The target is a SnoaL-like domain-containing protein from an Actinomycetes bacterium.

Target sequence: MTAEFSAVEAARECLDMIQAFDIAGAAGRFAPEGVLELPMRPEPLPRQLRGADIEKFMRLLPKLFARLDFVERRYHQSTTPTSAVVEYRGDAVTHTGKPYLNTYIGVFEFDDQGRVLLWREYFDPLVLQQTFAD

Starting nanobody, numbered sequentially along the chain: QVQLQESGGGLVQAGGSLRLSCAASGNISSIFVMGWYRQAPGKEREFVAAIAPLDYTHYADSVKGRFTISRDNAKNTVYLQMNSLKPEDTAVYYCASDNNEYWGQGTQVTVSS

Predicted starting complex, target first:
Amino acid sequence: MTAEFSAVEAARECLDMIQAFDIAGAAGRFAPEGVLELPMRPEPLPRQLRGADIEKFMRLLPKLFARLDFVERRYHQSTTPTSAVVEYRGDAVTHTGKPYLNTYIGVFEFDDQGRVLLWREYFDPLVLQQTFAD
Amino acid sequence: QVQLQESGGGLVQAGGSLRLSCAASGNISSIFVMGWYRQAPGKEREFVAAIAPLDYTHYADSVKGRFTISRDNAKNTVYLQMNSLKPEDTAVYYCASDNNEYWGQGTQVTVSS
Repeated sequence: MTAEFSAVEAARECLDMIQAFDIAGAAGRFAPEGVLELPMRPEPLPRQLRGADIEKFMRLLPKLFARLDFVERRYHQSTTPTSAVVEYRGDAVTHTGKPYLNTYIGVFEFDDQGRVLLWREYFDPLVLQQTFAD
Repeated sequence: QVQLQESGGGLVQAGGSLRLSCAASGNISSIFVMGWYRQAPGKEREFVAAIAPLDYTHYADSVKGRFTISRDNAKNTVYLQMNSLKPEDTAVYYCASDNNEYWGQGTQVTVSS
């Protein structure tokens, strides 16, 4: 038993890996049954990703952005020890120099080994669409 | 203000191939994602495939490895290459975009045994 597991620290590590574009590291944090959920994604794109689809999606990030920073992070520990919520802002620039500024809430749930069972990420999809529109 | 028009449907024998096209016109700069749905008689409409910027694609499990979605940005057209067709693929295929706000009229695909 590890009395020192911190859902907040585990969530921070996930965000740090994405920010560093360590995609293999970030995707590797998921349990085999883990889900990346993106409720604001425009259909017909899927809003729940599992297995190899998680890494496939995450590998878009370094193709979209030259730099992606997660700033103003506010971590909230759930009364469930293996769960946390993070409020944060995305501060990024595209490869063509266009700024991308978004607001996120991430809900994290972990298994008893500290692997991600759920990462539900809310963001403003209009900001994303407008950034990558002509 | 976007119009979507499907074409390429028809009758094909099982094991055969067919390529569907979806041409977009109007205010096409507002389109972020396009995809295909299908609906067989008496069944619910189901997702088939989607494509988004940087050629990010996603497929329903039932068509993975057999169907390929692609696009030609110069022609504002999305394609669905359907290989190894089965009678179960028989349906009206609809093109859709951006939260399913825009739809085509549909094109019939019939796969005979």

All structures here are predicted, and every binding outcome is computed from them rather than measured.

## Variant 1: D98W

Were the binder to take on D98W, the predicted result would be essentially unchanged binding. In CDR3, D98 only grazes target E43 and P44, whereas tryptophan packs against target P42 and Q129. Binder Y37 and N100 gain contacts with target E43, but binder F32 and V33 lose target P42, and binder T57 loses a hydrogen bond to target K56. These changes may cancel, and the starting sequence remains the working design.

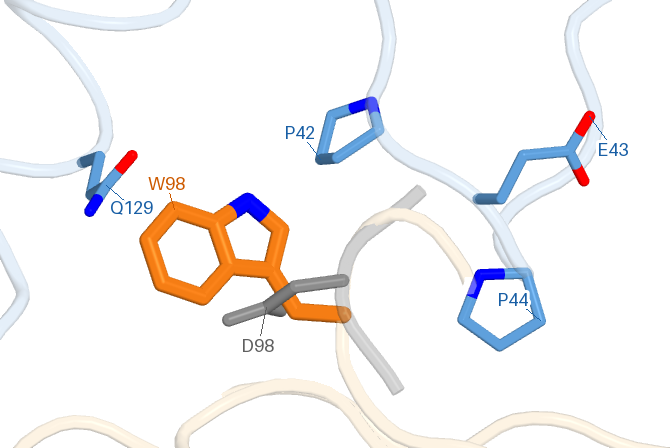
D98W beside target P42, E43, P44 and Q129, with the old side chain gray, the new one orange and target residues blue. Each close-up shows one of several predicted models, with close polar atoms joined by dashes; the text goes by what most predictions agree on, which may be fewer bonds.

## Variant 2: F32E

In the prediction, the F32E variant seems to bind far less strongly than the working design. The CDR1 phenylalanine rests on target P42 and Q129, while the glutamate variant cannot be placed reliably. A carboxylate is probably a poor substitute for an aromatic ring against proline. F32 stays.

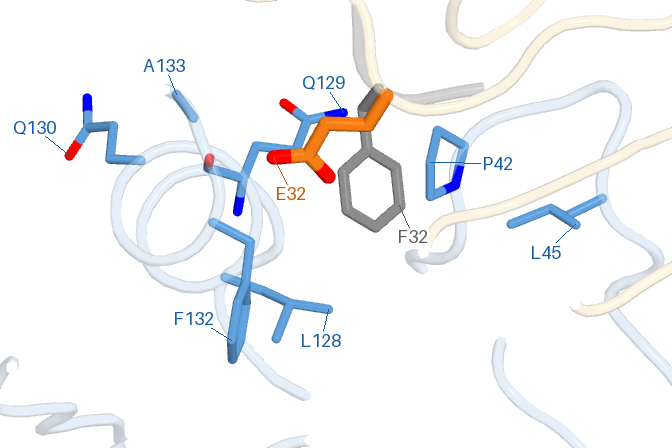
F32E laid onto the earlier pose, near target P42, L45, L128, Q129 and F132.

## Variant 3: H58R

Carrying H58R, the nanobody is predicted to be a much weaker binder. H58 in CDR2 packs against target P46 and D53, and with arginine no dependable pose emerges. Although arginine could in principle pair with that aspartate, its length and positive charge may suit a site near target R41 poorly. The mutation is dropped.

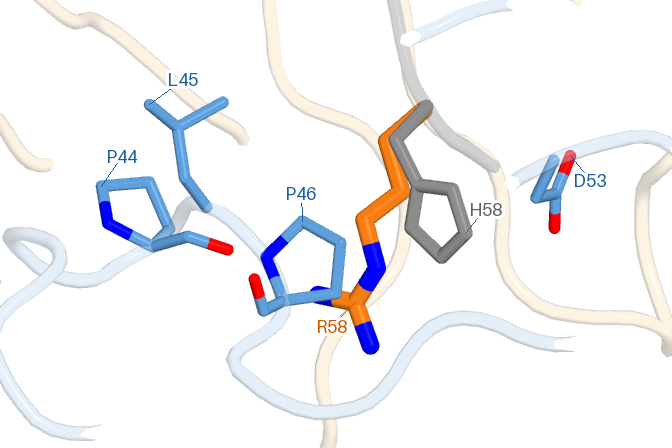
H58R laid onto the earlier pose, with target P44, L45, P46 and D53.

## Variant 4: S29D

The binder with S29D is expected to bind far less avidly than the working design. S29 in CDR1 has no persistent target contact, and the variant's pose is uncertain, so contacts do not explain the loss. Serine is retained.

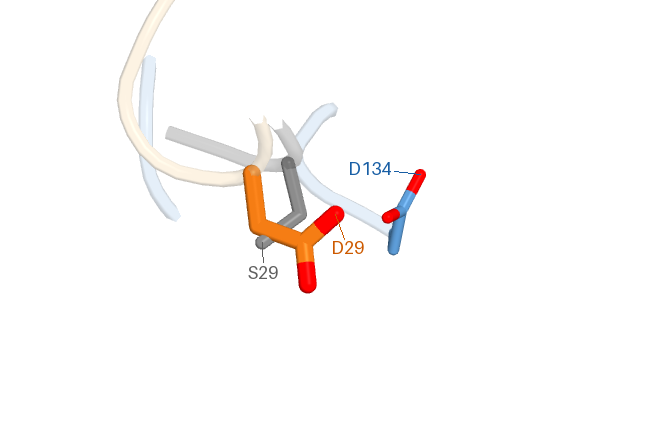
S29D laid onto the earlier pose, with target D134.

## Variant 5: P53N

With P53N, the modelled result is about the same binding. The CDR2 proline makes no stable contact, and asparagine merely brushes target F132. Little seems to be gained or lost, and the working design stands.

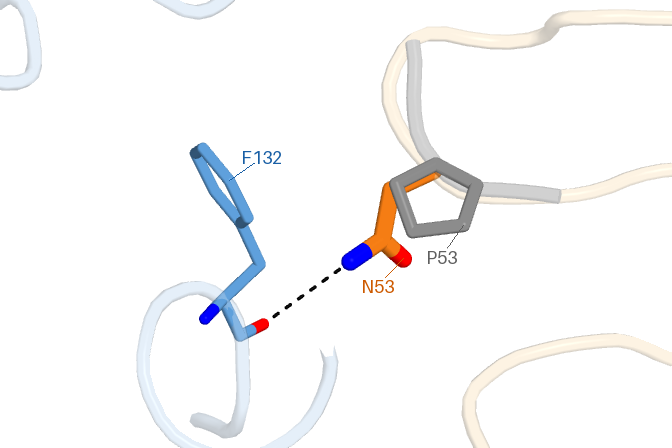
P53N beside target F132.

## Variant 6: S29E and H58F

The variant combining S29E and H58F appears, by computation, to bind less strongly than the working design. It adds charge at a CDR1 position without steady contacts and replaces the histidine that lies against target P46 and D53. The resulting pose is unreliable, and the loss cannot be assigned to either mutation. The pair is set aside.

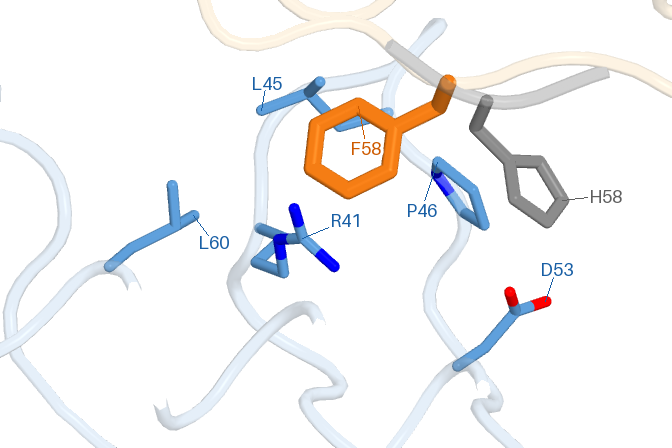
H58F with target R41, L45, P46, D53 and L60.

## Variant 7: A50G

Carrying A50G, the binder is predicted to be far weaker. The methyl group of A50 in CDR2 sits against target P44, and the glycine variant has no well-defined placement. Removing this small nonpolar contact while freeing the backbone may unsettle the fit. A50 is kept.

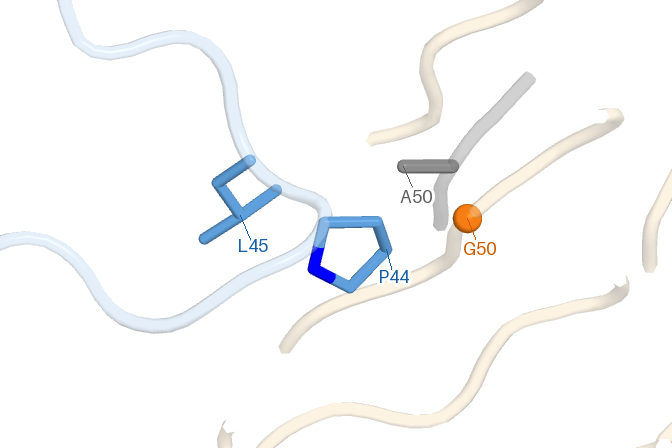
A50G beside target P44 and L45.

## Variant 8: V33N

The binder with V33N should, on the prediction, bind much less avidly. V33 in CDR1 packs against target P42, P44 and L45, whereas asparagine yields no trustworthy complex. These nonpolar side chains offer an amide no hydrogen-bond partners, which plausibly accounts for the loss. The mutation is discarded.

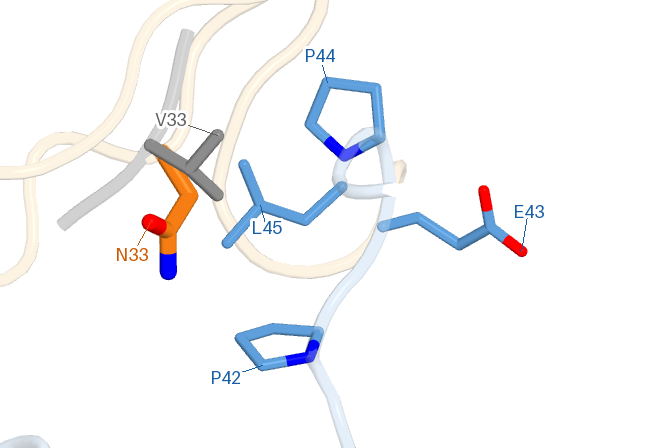
V33N beside target P42, E43, P44 and L45.

## Variant 9: L54N

Were the binder to take on L54N, a large loss of binding would be expected. L54 in CDR2 lies against helical target residues L60, K63 and L64. The variant's pose is unresolved, but an amide may be awkward to accommodate beside these leucines. L54 remains.

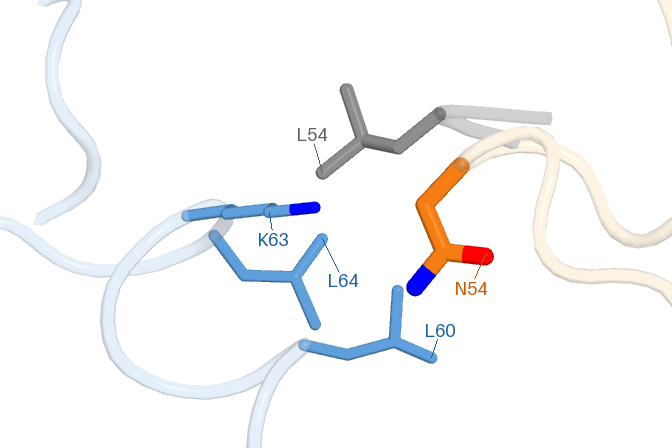
L54N laid onto the earlier pose, with target L60, K63 and L64.

## Variant 10: Y56W

The modelled Y56W variant seems to bind less strongly than the working design. Y56 in CDR2 hydrogen-bonds to target R41 and packs against it and target L45, F57 and L60. Tryptophan, which gives no secure pose, lacks the hydroxyl and may be too bulky here. Tyrosine stays.

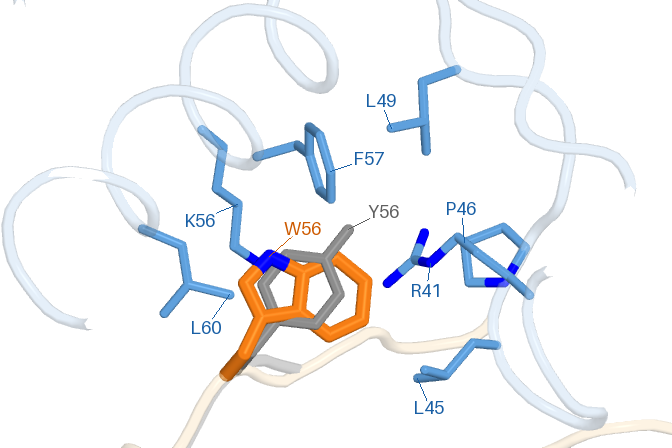
Y56W among target R41, L45, P46, L49, K56, F57 and L60.

## Variant 11: L54R

Carrying L54R, the nanobody is computed to be a weaker binder. The leucine packing on target L60, K63 and L64 gives way to an uncertain pose. Arginine could bring unwelcome bulk and a like charge next to that lysine. It is not adopted.

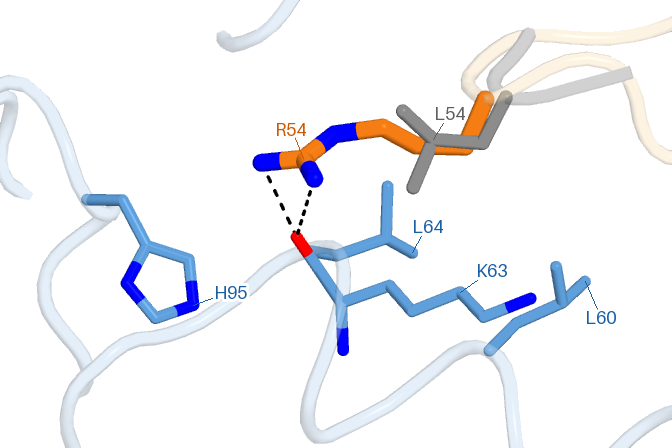
L54R with target L60, K63, L64 and H95.

## Variant 12: S97D and N99E

The binder with S97D and N99E is expected to bind far less avidly. In CDR3, S97 skims target E43, while N99 packs on target P42 and hydrogen-bonds to the backbone of target E43. The variant cannot be positioned with confidence. Added carboxylates may repel that glutamate, although their separate effects are unknown. Neither is kept.

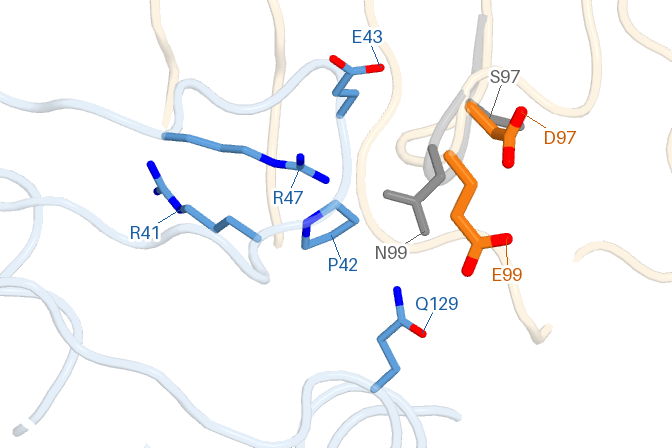
S97D and N99E laid onto the earlier pose, with target R41, P42, E43, R47 and Q129.

## Variant 13: H58F and E101K

Were the binder to take on H58F and E101K, the predicted result would be improved binding. F58 packs on target P46 and D53 as histidine did, and CDR3 position 101 has no lasting contact before or after. Binder F32 gains packing on target L128. H58F also appears in the less favorable variant 6, so its partner mutation may matter, but neither change is tested alone. Both enter the working design.

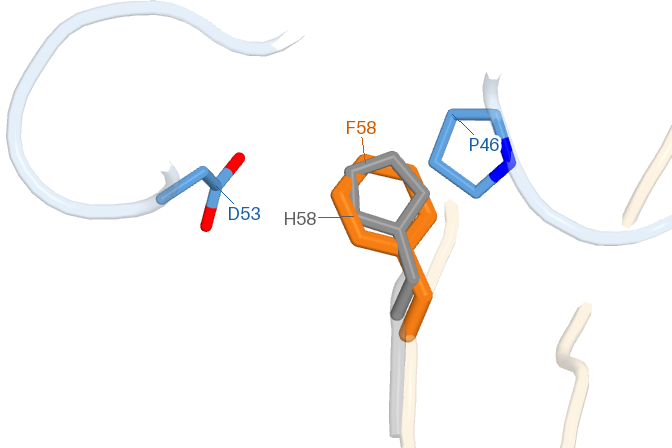
H58F beside target P46 and D53.

## Variant 14: L54S

In the model, the L54S variant seems to bind about as strongly as the working design. Serine only lightly touches target L60 and L64, giving up leucine's packing on them and on target K63. That packing thus appears dispensable in this background. The losses with asparagine and arginine may reflect the difficulty of fitting larger polar groups, though both were tried on the starting sequence. L54 is retained.

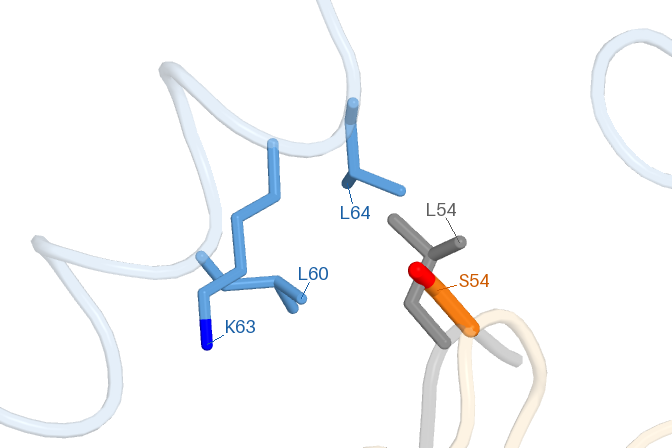
L54S beside target L60, K63 and L64.

## Variant 15: P53L

Carrying P53L, the nanobody is predicted to be a stronger binder. Proline makes only marginal contact with target L60 in the working design, whereas leucine packs on target F132, and binder Y56 gains packing on target K56. A longer nonpolar side chain probably engages the aromatic ring that asparagine only brushed. P53L is carried forward.

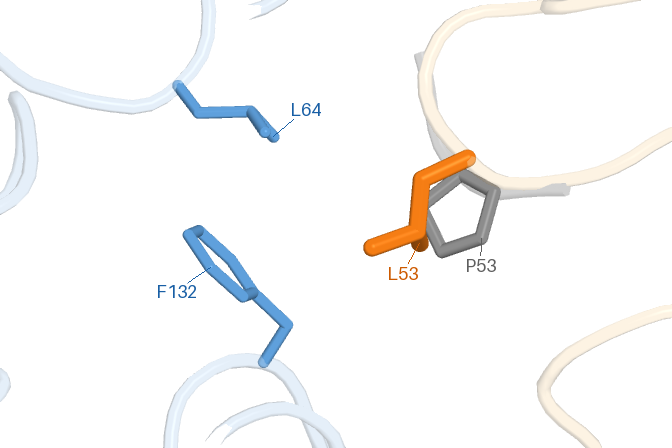
P53L beside target L64 and F132.

## Variant 16: V33A

The binder with V33A is expected to bind more avidly than the working design. Valine packs on target P42, P44 and L45, while alanine retains only target L45, so added contact does not explain the gain. Together with V33N, this suggests a tight site that prefers a small nonpolar group. V33A joins the working design.

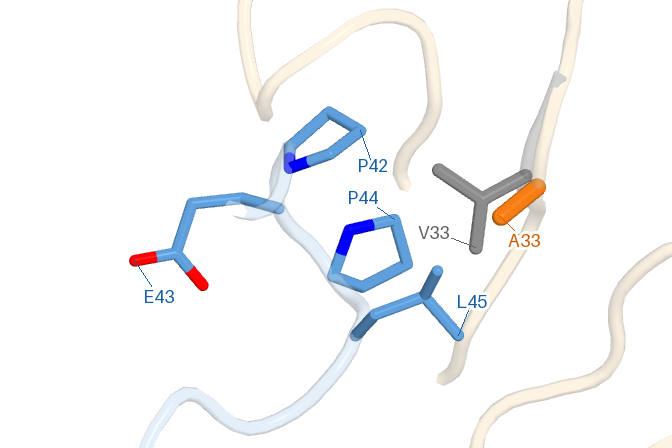
V33A beside target P42, E43, P44 and L45.

## Variant 17: F58E

With F58E, the computed result is a large improvement in binding. Phenylalanine packs on target L45, P46 and L49. Glutamate keeps the proline contact and forms a salt bridge with target R41. Binder F47 gains packing on target P46 and binder L53 on target L64, although binder D61 now lies near the like-charged target D53. Charge pairing with the arginine is the likely benefit, consistent with the poor outcome of H58R. F58E is kept.

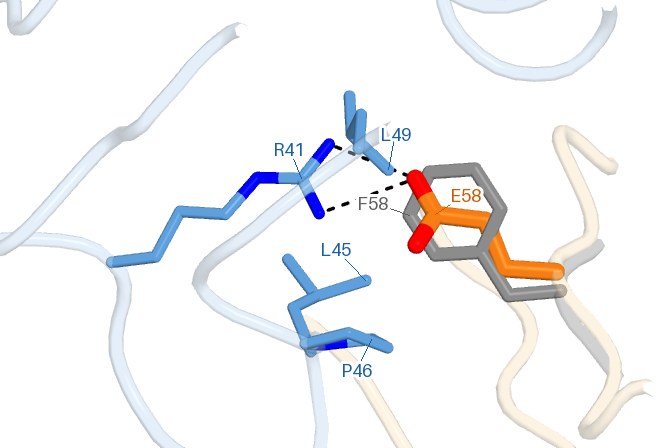
F58E with target R41, L45, P46 and L49.

## The resulting design

The best design carries V33A, P53L, H58E and E101K. It is predicted to bind far better than the start, with a confidently modelled interface.

Final sequence: QVQLQESGGGLVQAGGSLRLSCAASGNISSIFAMGWYRQAPGKEREFVAAIALLDYTEYADSVKGRFTISRDNAKNTVYLQMNSLKPEDTAVYYCASDNNKYWGQGTQVTVSS

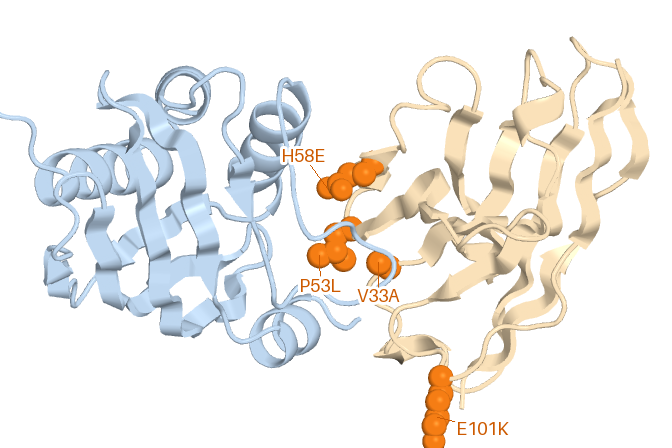
The final complex, with the target pale blue, the binder pale orange and side chains differing from the start as orange spheres.

## What the predictions favor

Against the target's P42–P46 loop, the predictions favor nonpolar packing, with small side chains at binder A33 and A50 and aromatic ones at F32, Y37 and F47. On the target's helices, they favor leucine at binder position 53, reaching target L64 and F132, and tyrosine at binder position 56, against target K56, F57 and L60. Binder position 54 accepts leucine or serine.

The favored charged partner for target R41 is glutamate at binder position 58. In the final model, binder K64 also pairs with target D53, binder T57 hydrogen-bonds to target K56, and binder D98 makes a backbone hydrogen bond with target E43.

On the binder, the predictions disfavor glutamate at 32, asparagine at 33, glycine at 50, asparagine or arginine at 54, tryptophan at 56 and arginine at 58. They also argue against aspartate at 29, for reasons the contacts leave open, and against adding acidic residues at 97 and 99 together, near target E43.